The target is a glycerophosphoryl diester phosphodiesterase from Microbacteriaceae.

Target sequence: MRYFEPTPPRILAHRGLALEAPENTLAAFRAAFDIGVTHMETDAHVTKDGVAVLWHDPTLERWDGSKTRIASLTLGELHQRTRDGHQMVTVSEALEALPDAFFNIDVKDPAATDAVCDGVQWVEAEERVLLTSFSEATCRRLRARLPLAAHGASARRVAAAVWAILRGNERKLDLALGDCDVVQVPPRMARVDLVTRKRLAAYKRHVDEVHVWTINDPGEMMQLLDMGVDGIVTDRADRAMSLLSDFRG

Starting nanobody, numbered sequentially along the chain: QVQLQESGGGLVQAGGSLRLSCAASGNISIILPMGWYRQAPGKERELVASIGYFGNTNYADSVKGRFTISRDNAKNTVYLQMNSLKPEDTAVYYCAALQLDLDSDDIGDNDGFQYWGQGTQVTVSS

Modelled complex:
């Protein structure tokens, strides 16, 4: 699978590297790429006219201050709403502008599922994406539409996997994760560490990679890398790349 | 079976606050999303807010910025902090939850709520 061909551990730039440019813009993705990050993490919604765009929230409140929903605007109308001179980008535009980059796309709205898949297929980028959602129904449709993409685990698969690990039930762990290429988890939930050396080994018996989100502290990054985590999702890809150079060095 | 028990409803003046709680009990395994719905007289039940197992939230447009949903996974309890209440928030508020079926060989893909509380009345006076 081409998405995993670059050797781990890998850094996933959470919404790009948004130190100068706004999150989820081409400039933010290019900033991450320019410092050596090949993998971008982002989110998708769909416009009224069926175009998949990269943004986390269903509204423009954190973009231009309005409470307008993305789904209520056509792409043309959305492009008139700039942030610091930047336009919100489509899935196809990002994949085409950065042909050597890989994108981890979280489908936030089930209604965006087909638009995301269409955008990926339009530029023939199926093997450059990881597709995921908290919704299992969305994840199943993504796998059916784009079987050559990398696929993540839904919220219920992660919950079932954690439960199975705590109970020592390998069969249930395989049922939870066996259809997934990646599991992506926070480092803790409630008061349970989701990532330990033992638990990491358990996940990796059933998936290709384990990614941890969202980690910005350099000390925590180093601890996770020492455990053997395959990917770190971070707002601070600059810090992560500096540490990764030292770690490999 | 899972039972949901709401508390914290009542009468409050416009501009006031209430905190609703909902505790799940019974034969509990993993409760995925929990949420609050409301139904005003003569209207359909509508989603107010939901929160997933990992803390991801969703809010109705009419309550964004005024209401905050939270959960305690260890207690299987969901909370709704309702601030800046308006008369149009008057309704019966229902707790809802979806439980993962750990006995099945299919994890399922239904995102709809399966368990519902009996409801708690919230009345906001002018």
């Amino acid at each position: 699978m081409r998405y995993f061909e670059p050797t781990p551990p890998r850094i996933l730039a959470h919404r790009g590297l948004a130190l100068e440019a706004p999150e989820n813009t081409l400039a933010a993705f290019r900033a991450a790429f320019d410092i050596g990050v090949t993998h971008m993490e982002t989110d998708a919604h769909v416009t009224k006219d069926g175009v998949a765009v990269l943004w986390h929230d269903p509204t423009l409140e954190r973009w231009d201050g309005s409470k307008t929903r993305i789904a209520s605007l056509t792409l043309g109308e959305l492009h008139q709403r700039t942030r610091d001179g930047h336009q919100m980008v489509t899935v196809s535009e990002a994949l085409e502008a950065l042909p050597d980059a890989f994108f981890n796309i979280d489908v936030k709205d089930p209604a965006a599922t087909d638009a995301v898949c269409d955008g990926v297929q339009w530029v023939e980028a199926e093997e450059r994406v990881l597709l995921t959602s908290f919704s299992e129904a969305t994840c199943r449709r993504l796998r059916a539409r784009l079987p050559l993409a990398a696929h993540g685990a839904s919220a219920r698969r992660v919950a079932a996997a954690v439960w199975a690990i705590l109970r020592g039930n390998e069969r249930k762990l395989d049922l939870a994760l066996g259809d997934c290429d990646v599991v992506q988890v926070p480092p803790r939930m409630a008061r349970v560490d989701l990532v330990t050396r033992k638990r990491l080994a358990a996940y990796k018996r059933h998936v290709d990679e384990v990614h941890v989100w969202t980690i910005n502290d350099p000390g925590e990054m180093m601890q996770l890398l020492d455990m053997g985590v395959d990917g770190i999702v971070t707002d601070r890809a600059d810090r992560a790349m500096s540490l990764l150079s030292d770690f490999r060095g | 079976q899972v039972q949901l028990q709401e508390s914290g409803g009542g009468l409050v003046q416009a501009g006031g606050s209430l905190r609703l709680s909902c505790a799940a009990s019974g034969n509990i395994s993993i409760i995925l999303p929990m949420g609050w719905y409301r139904q005003a007289p003569g209207k359909e039940r509508e989603l107010v807010a939901s929160i997933g197992y990992f803390g991801n939230t969703n809010y109705a447009d009419s309550v964004k910025g005024r209401f905050t949903i939270s959960r305690d996974n260890a207690k299987n309890t969901v909370y709704l902090q309702m601030n800046s209440l308006k008369p149009e928030d008057t309704a019966v508020y229902y707790c809802a939850a979806l439980q993962l079926d750990l006995d099945s060989d299919d994890i399922g893909d239904n995102d709809g709520f399966q368990y519902w509380g009996q409801g708690t009345q919230v009345t906001v006076s002018s």

All structures and binding effects here are computed, and none has been tested by experiment.

## Mutant 1: positions 54 and 107

The binder changes from F to E at position 54 in CDR2 and from I to Y at position 107 in CDR3. F54 rests on the target's A155, V158, P186 and M189. I107 lies against target E136, R156 and R157, with a backbone hydrogen bond to R156.

The mutant is a far poorer predicted binder than the starting design, which remains the current lead. No reliable pose emerges. A charge on a nonpolar patch and a bulky ring at 107 are both plausible causes.

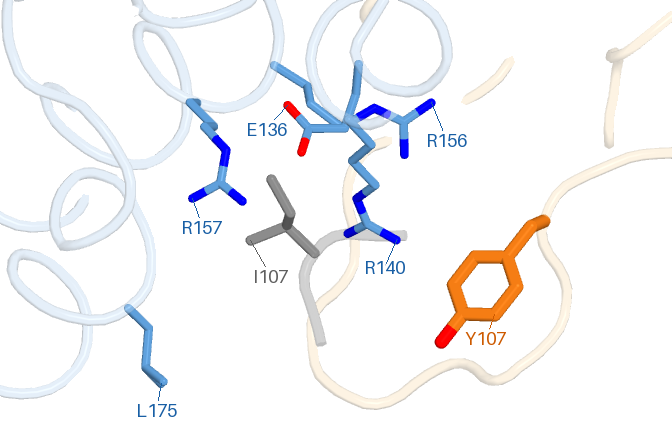
I to Y at 107, overlaid on the earlier pose near target E136, R156 and R157, with the old side chain gray, the new one orange and target residues blue. Each close-up shows one of several predicted models, with close polar atoms joined by dashes; a bond that most other predictions lack is treated as absent in the text.

## Mutant 2: positions 54 and 100

F to V at position 54 shrinks the residue covering the target's A155, V158, P186 and M189. It comes with L to I at position 100 in CDR3, where the leucine touches target A160.

The pair is predicted to impair binding and is dropped. V54 reaches only target P186 and W213, while I100 shifts to R156. In CDR1, the binder's I30 and L32 lose their packing. Valine may be too short for this patch, although the mutations are not tested separately.

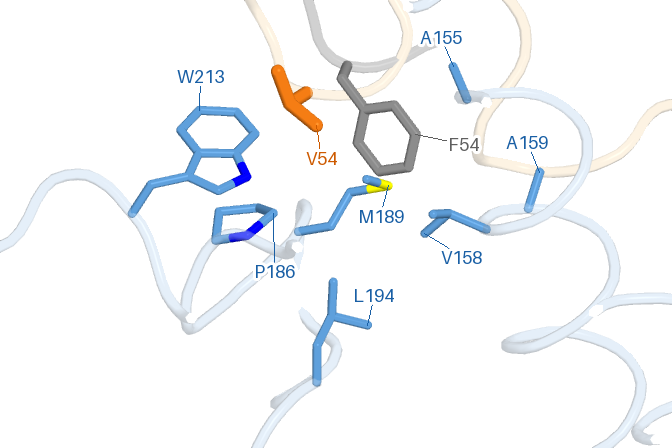
F to V at 54, with target V158, P186, M189 and W213.

## Mutant 3: positions 53 and 102

The mutations are Y to F at position 53 in CDR2 and L to F at position 102 in CDR3. Y53 contacts the target's A159 and M189. L102 sits on target W163 and hydrogen-bonds to K172 through the backbone.

This combination is predicted to be advantageous and becomes the current lead. F53 keeps A159, F102 spans A160 and W163, and the binder's F54 picks up target F134 and W213. Removing a hydroxyl and adding a ring could each suit this largely nonpolar helix face.

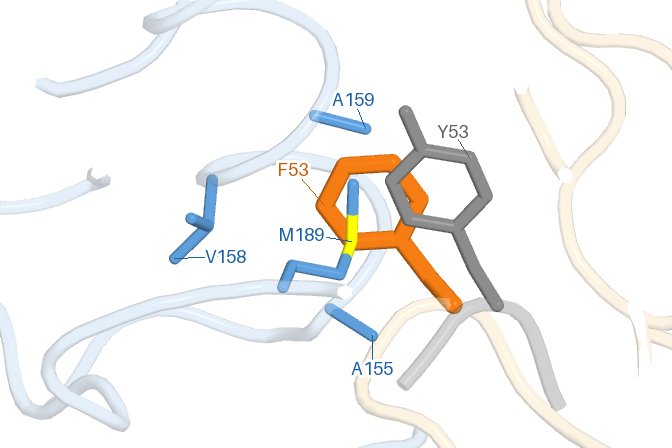
Y to F at 53, beside target A155, V158, A159 and M189.

## Mutant 4: positions 33 and 110

P to L at position 33 replaces a CDR1 residue with no persistent target contact. N to S at position 110 alters a CDR3 residue whose backbone hydrogen-bonds to the target's R156.

By the score the mutant is superior, so both mutations carry forward. L33 still makes no lasting contact, and S110 keeps the same bond. Elsewhere, the binder's F53 gains target W163, and F54 trades F134, A155 and W213 for A159 and V162. Losing the proline may let neighboring loops settle differently, but direct contacts do not explain the gain.

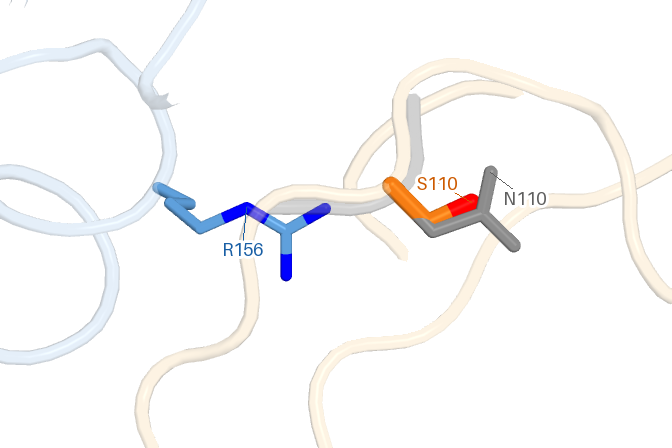
N to S at 110, next to target R156.

## Mutant 5: positions 108 and 110

Within CDR3, G to T at position 108 accompanies S to N at position 110. Both outgoing residues make backbone hydrogen bonds to the target's R156.

Predicted binding is greatly impaired, and the current lead stands. N110 retains its bond, but T108 lies against target R140 instead. The binder's I107 and L100 also lose interactions with R156, and F53 leaves W163. Since earlier leads accommodate N110, suspicion falls on threonine, whose branched side chain may prevent a backbone shape open to glycine.

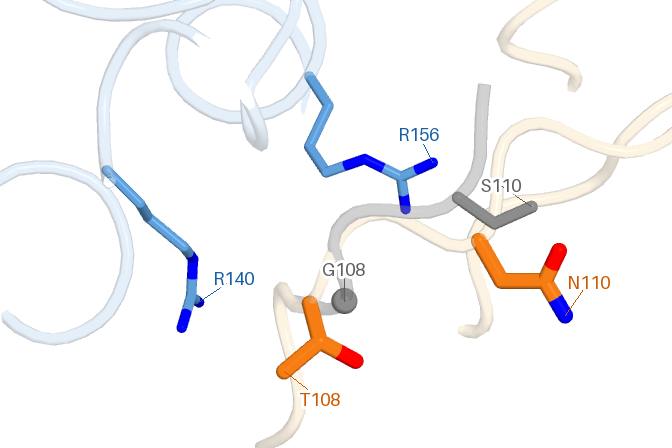
G to T at 108 and S to N at 110, with target R140 and R156.

## Mutant 6: positions 53 and 109

F to L at position 53 removes a ring that contacts the target's A159, W163 and M189. D to S at position 109 replaces a CDR3 residue that lies on target E136, A137 and R140 and forms a salt bridge with R140.

The result is a poorer predicted binder, and neither mutation is kept. L53 touches only M189. S109 preserves the packing without the salt bridge. Reduced coverage of the helix at 53 is a likely cost, and the lost charge may contribute.

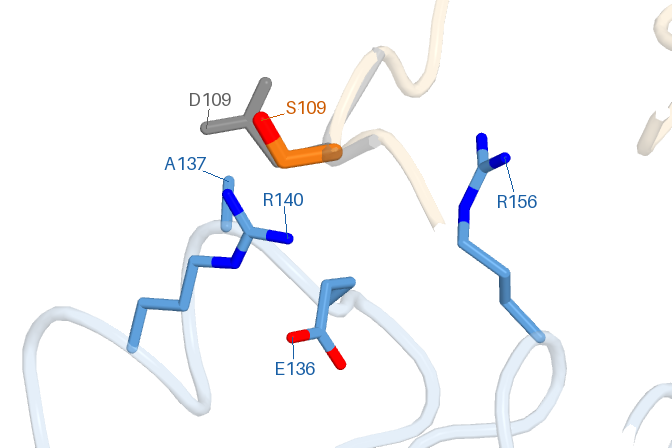
D to S at 109, among target E136, A137 and R140.

## Mutant 7: positions 102 and 109

This mutant combines F to L at position 102 with D to G at position 109. In the current lead, F102 packs against the target's W163, A164 and K172, with a backbone bond to K172. D109 covers target E136, A137 and R140, pairing with the arginine's charge.

It is inferior by the score and is set aside. L102 retains W163 and the backbone bond, whereas G109 merely grazes R156. The binder's D106 and D111 gain salt bridges to target R140 and R156, respectively, apparently too little to offset the packing lost at both sites.

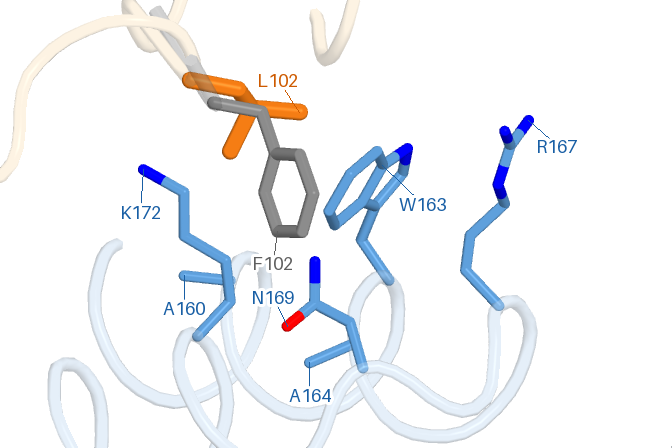
F to L at 102, near target W163, A164 and K172.

## Mutant 8: positions 107 and 111

The CDR3 mutations are I to V at position 107 and D to F at position 111. I107 rests on the target's R156 and R157 and bonds to R156 through the backbone. D111 hydrogen-bonds to target S135.

Together they are predicted to be severely damaging, leaving the current lead unchanged. The model finds no dependable placement for the binder. Valine offers less packing surface and phenylalanine cannot replace aspartate's hydrogen bond, so either could be responsible.

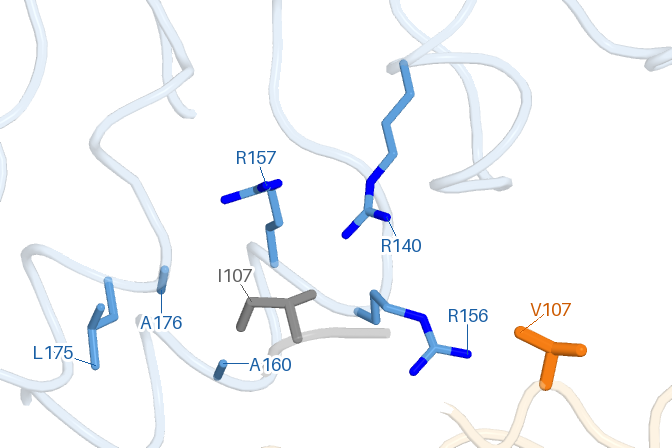
I to V at 107, superimposed on the earlier pose by target R156, R157 and A160.

## Mutant 9: positions 53 and 56

In CDR2, F to E at position 53 is paired with N to T at position 56. F53 covers the target's A159, W163 and M189, while N56 has no regular partner in the current lead.

The mutant is much inferior by the score and is discarded. E53 keeps only A159, and T56 stays unengaged. The binder's L100 and G108 also lose hold of target R156. Placing a carboxylate against nonpolar side chains seems the likelier problem.

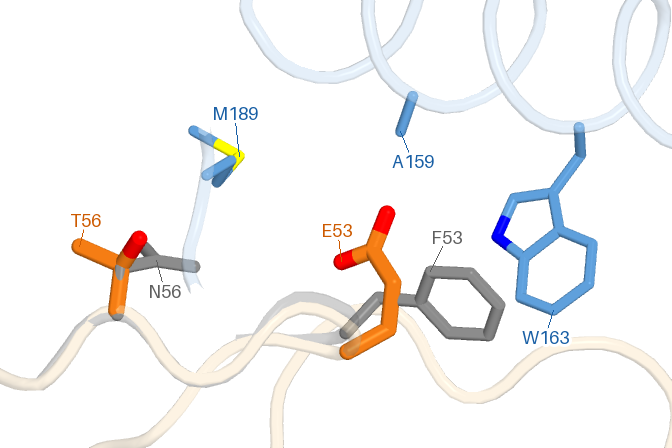
F to E at 53 and N to T at 56, with the old binder overlaid on the new pose near target A159, W163 and M189.

## Mutant 10: positions 52, 54, 100 and 110

The binder takes G to D at position 52, F to L at position 54, L to I at position 100 and S to N at position 110. G52, in CDR2, has no stable target contact. F54 touches the target's V158, A159, V162, P186, M189 and L194. L100 rests on target R156 and A160, and S110 bonds to R156 through the backbone.

The set is predicted to improve binding and becomes the current lead. D52 brushes target F134, L54 settles on P186, M189 and W213, I100 keeps R156, and N110 preserves the backbone bond. The binder's L32, L33 and F53 gain target A155, F134 and V158, respectively, although F53 loses W163 and G108 loses its bond to R156. Packing may be better shared between CDR1 and CDR2, but no single mutation can be credited.

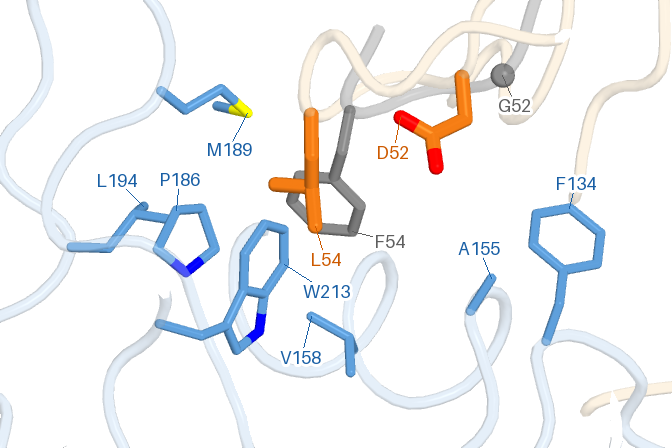
F to L at 54 and G to D at 52, with target F134, P186, M189 and W213.

## Mutant 11: positions 53, 54, 107 and 108

The mutations are F to A at position 53, L to N at position 54, I to M at position 107 and G to T at position 108. F53 and L54 together cover the target's V158, A159, P186, M189 and W213. I107 contacts target E136, R156 and R157, while G108 only skims that area.

A far poorer predicted binder results, and the current lead is retained. No trustworthy pose is found. Stripping nonpolar surface from CDR2 while altering CDR3 may undermine both contact regions at once.

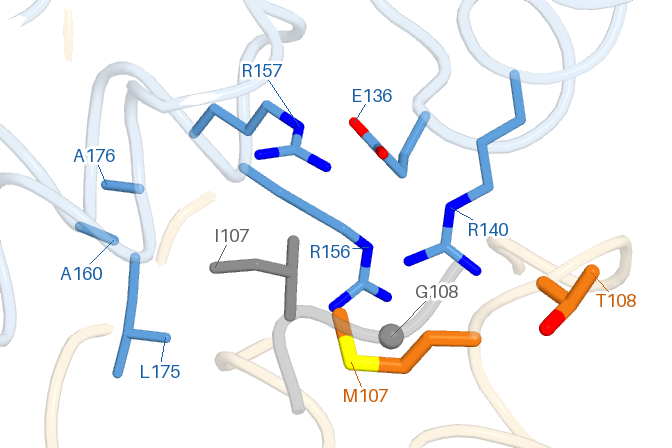
I to M at 107 and G to T at 108, placed on the earlier pose beside target E136, R140, R156 and R157.

## Mutant 12: positions 30 and 105

I to M at position 30 changes a CDR1 residue resting on the target's A159 and W163. D to R at position 105 reverses a CDR3 charge that forms salt bridges with target R171 and K172, beside L175.

These mutations are predicted to be highly damaging and are not adopted. The binder docks differently, with M30 on target A155, R156 and A159, and R105 pairing with E41 and touching W213. Repulsion from R171 and K172 probably disfavors the original pose.

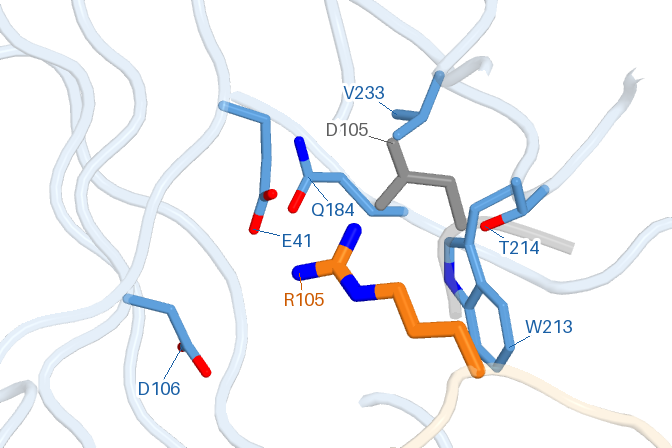
D to R at 105, with the old binder superimposed on the new pose near target E41 and W213.

## Mutant 13: positions 30, 32, 53 and 102

Here the binder receives I to F at position 30, L to F at position 32, F to Y at position 53 and F to Y at position 102. On the target, I30 touches A159 and W163, L32 touches A155 and R156, F53 touches V158, A159 and M189, and F102 touches W163, A164 and K172.

The score places this mutant far below the current lead, which stays. F30 adds target A160, F32 adds A159, Y53 swaps V158 for W163, and Y102 hydrogen-bonds to the A160 backbone. Meanwhile, the binder's L33 loses target F134, and L54 slides off P186 and W213. The added bulk may displace the loops, though the contacts hardly explain so large a drop.

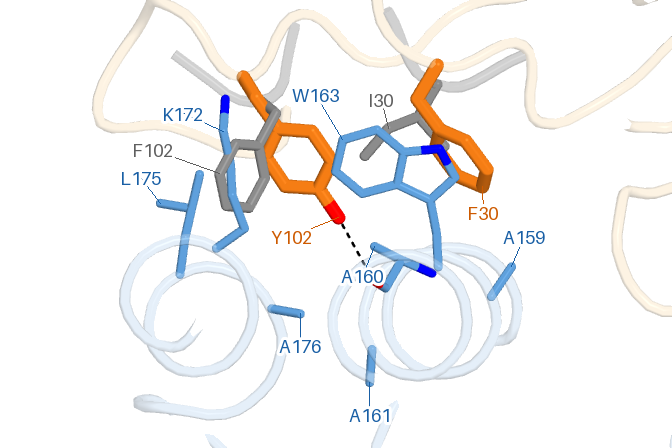
F to Y at 102 and I to F at 30, with the old binder overlaid on the new pose around target A159, A160, W163 and K172.

## Mutant 14: positions 102 and 109

F to I at position 102 is combined with D to V at position 109. F102 contacts the target's W163, A164 and K172. D109 packs against target E136, A137 and R140, with a salt bridge to R140.

The pair is predicted to be tolerated, scoring about level with the current lead without replacing it. I102 sits on A160 and W163 and keeps the backbone bond to K172. V109 preserves the packing without a charge. Neither the ring nor the salt bridge appears essential, perhaps because branched nonpolar side chains cover enough of each site.

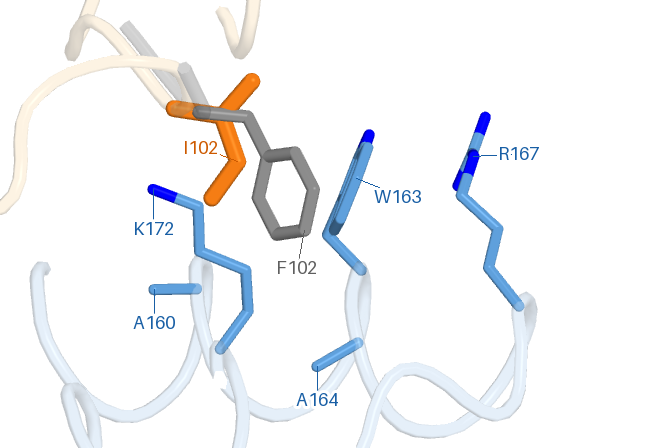
F to I at 102, alongside target A160, W163, A164 and K172.

## The best design and the target's preferences

Mutant 10 is the best overall and a far better predicted binder than the start, with a confidently modeled interface. It carries L33, D52, F53, L54, I100 and F102, while position 110 is back to its original N.

Final sequence: QVQLQESGGGLVQAGGSLRLSCAASGNISIILLMGWYRQAPGKERELVASIDFLGNTNYADSVKGRFTISRDNAKNTVYLQMNSLKPEDTAVYYCAALQIDFDSDDIGDNDGFQYWGQGTQVTVSS

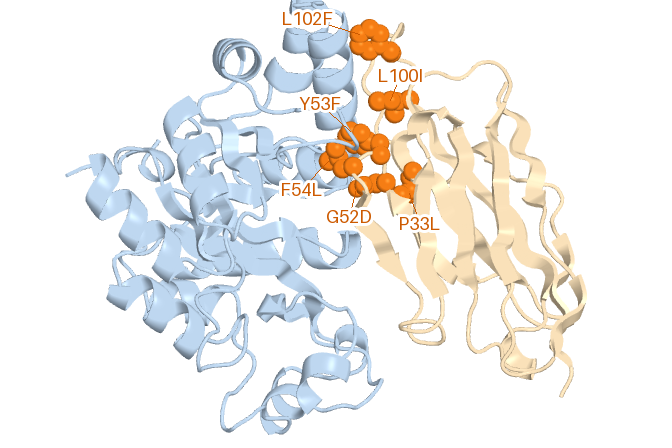
The whole final complex, with the target pale blue, the binder pale orange and side chains that differ from the start as orange spheres.

The predictions favor nonpolar coverage of the target helix running from A155 to A164 and of neighboring F134, P186, M189 and W213. The binder supplies it through I30, L32 and L33, a phenylalanine at 53, leucine or phenylalanine at 54, I100, and phenylalanine or isoleucine at 102.

In CDR3, they favor I107 against target R156 and R157, glycine at 108, and backbone hydrogen bonds to R156 and K172. The binder's acidic D105 suits target R171 and K172, and D111 suits S135 and R156. Position 109 accepts aspartate or valine, and 110 accepts asparagine or serine.

The models argue against charged or small residues at binder positions 53 and 54, a positive charge at 105, replacing I107 or D111, threonine at 108, and enlarging several helix-facing residues together. Because every mutant combines mutations, each of these preferences remains an inference.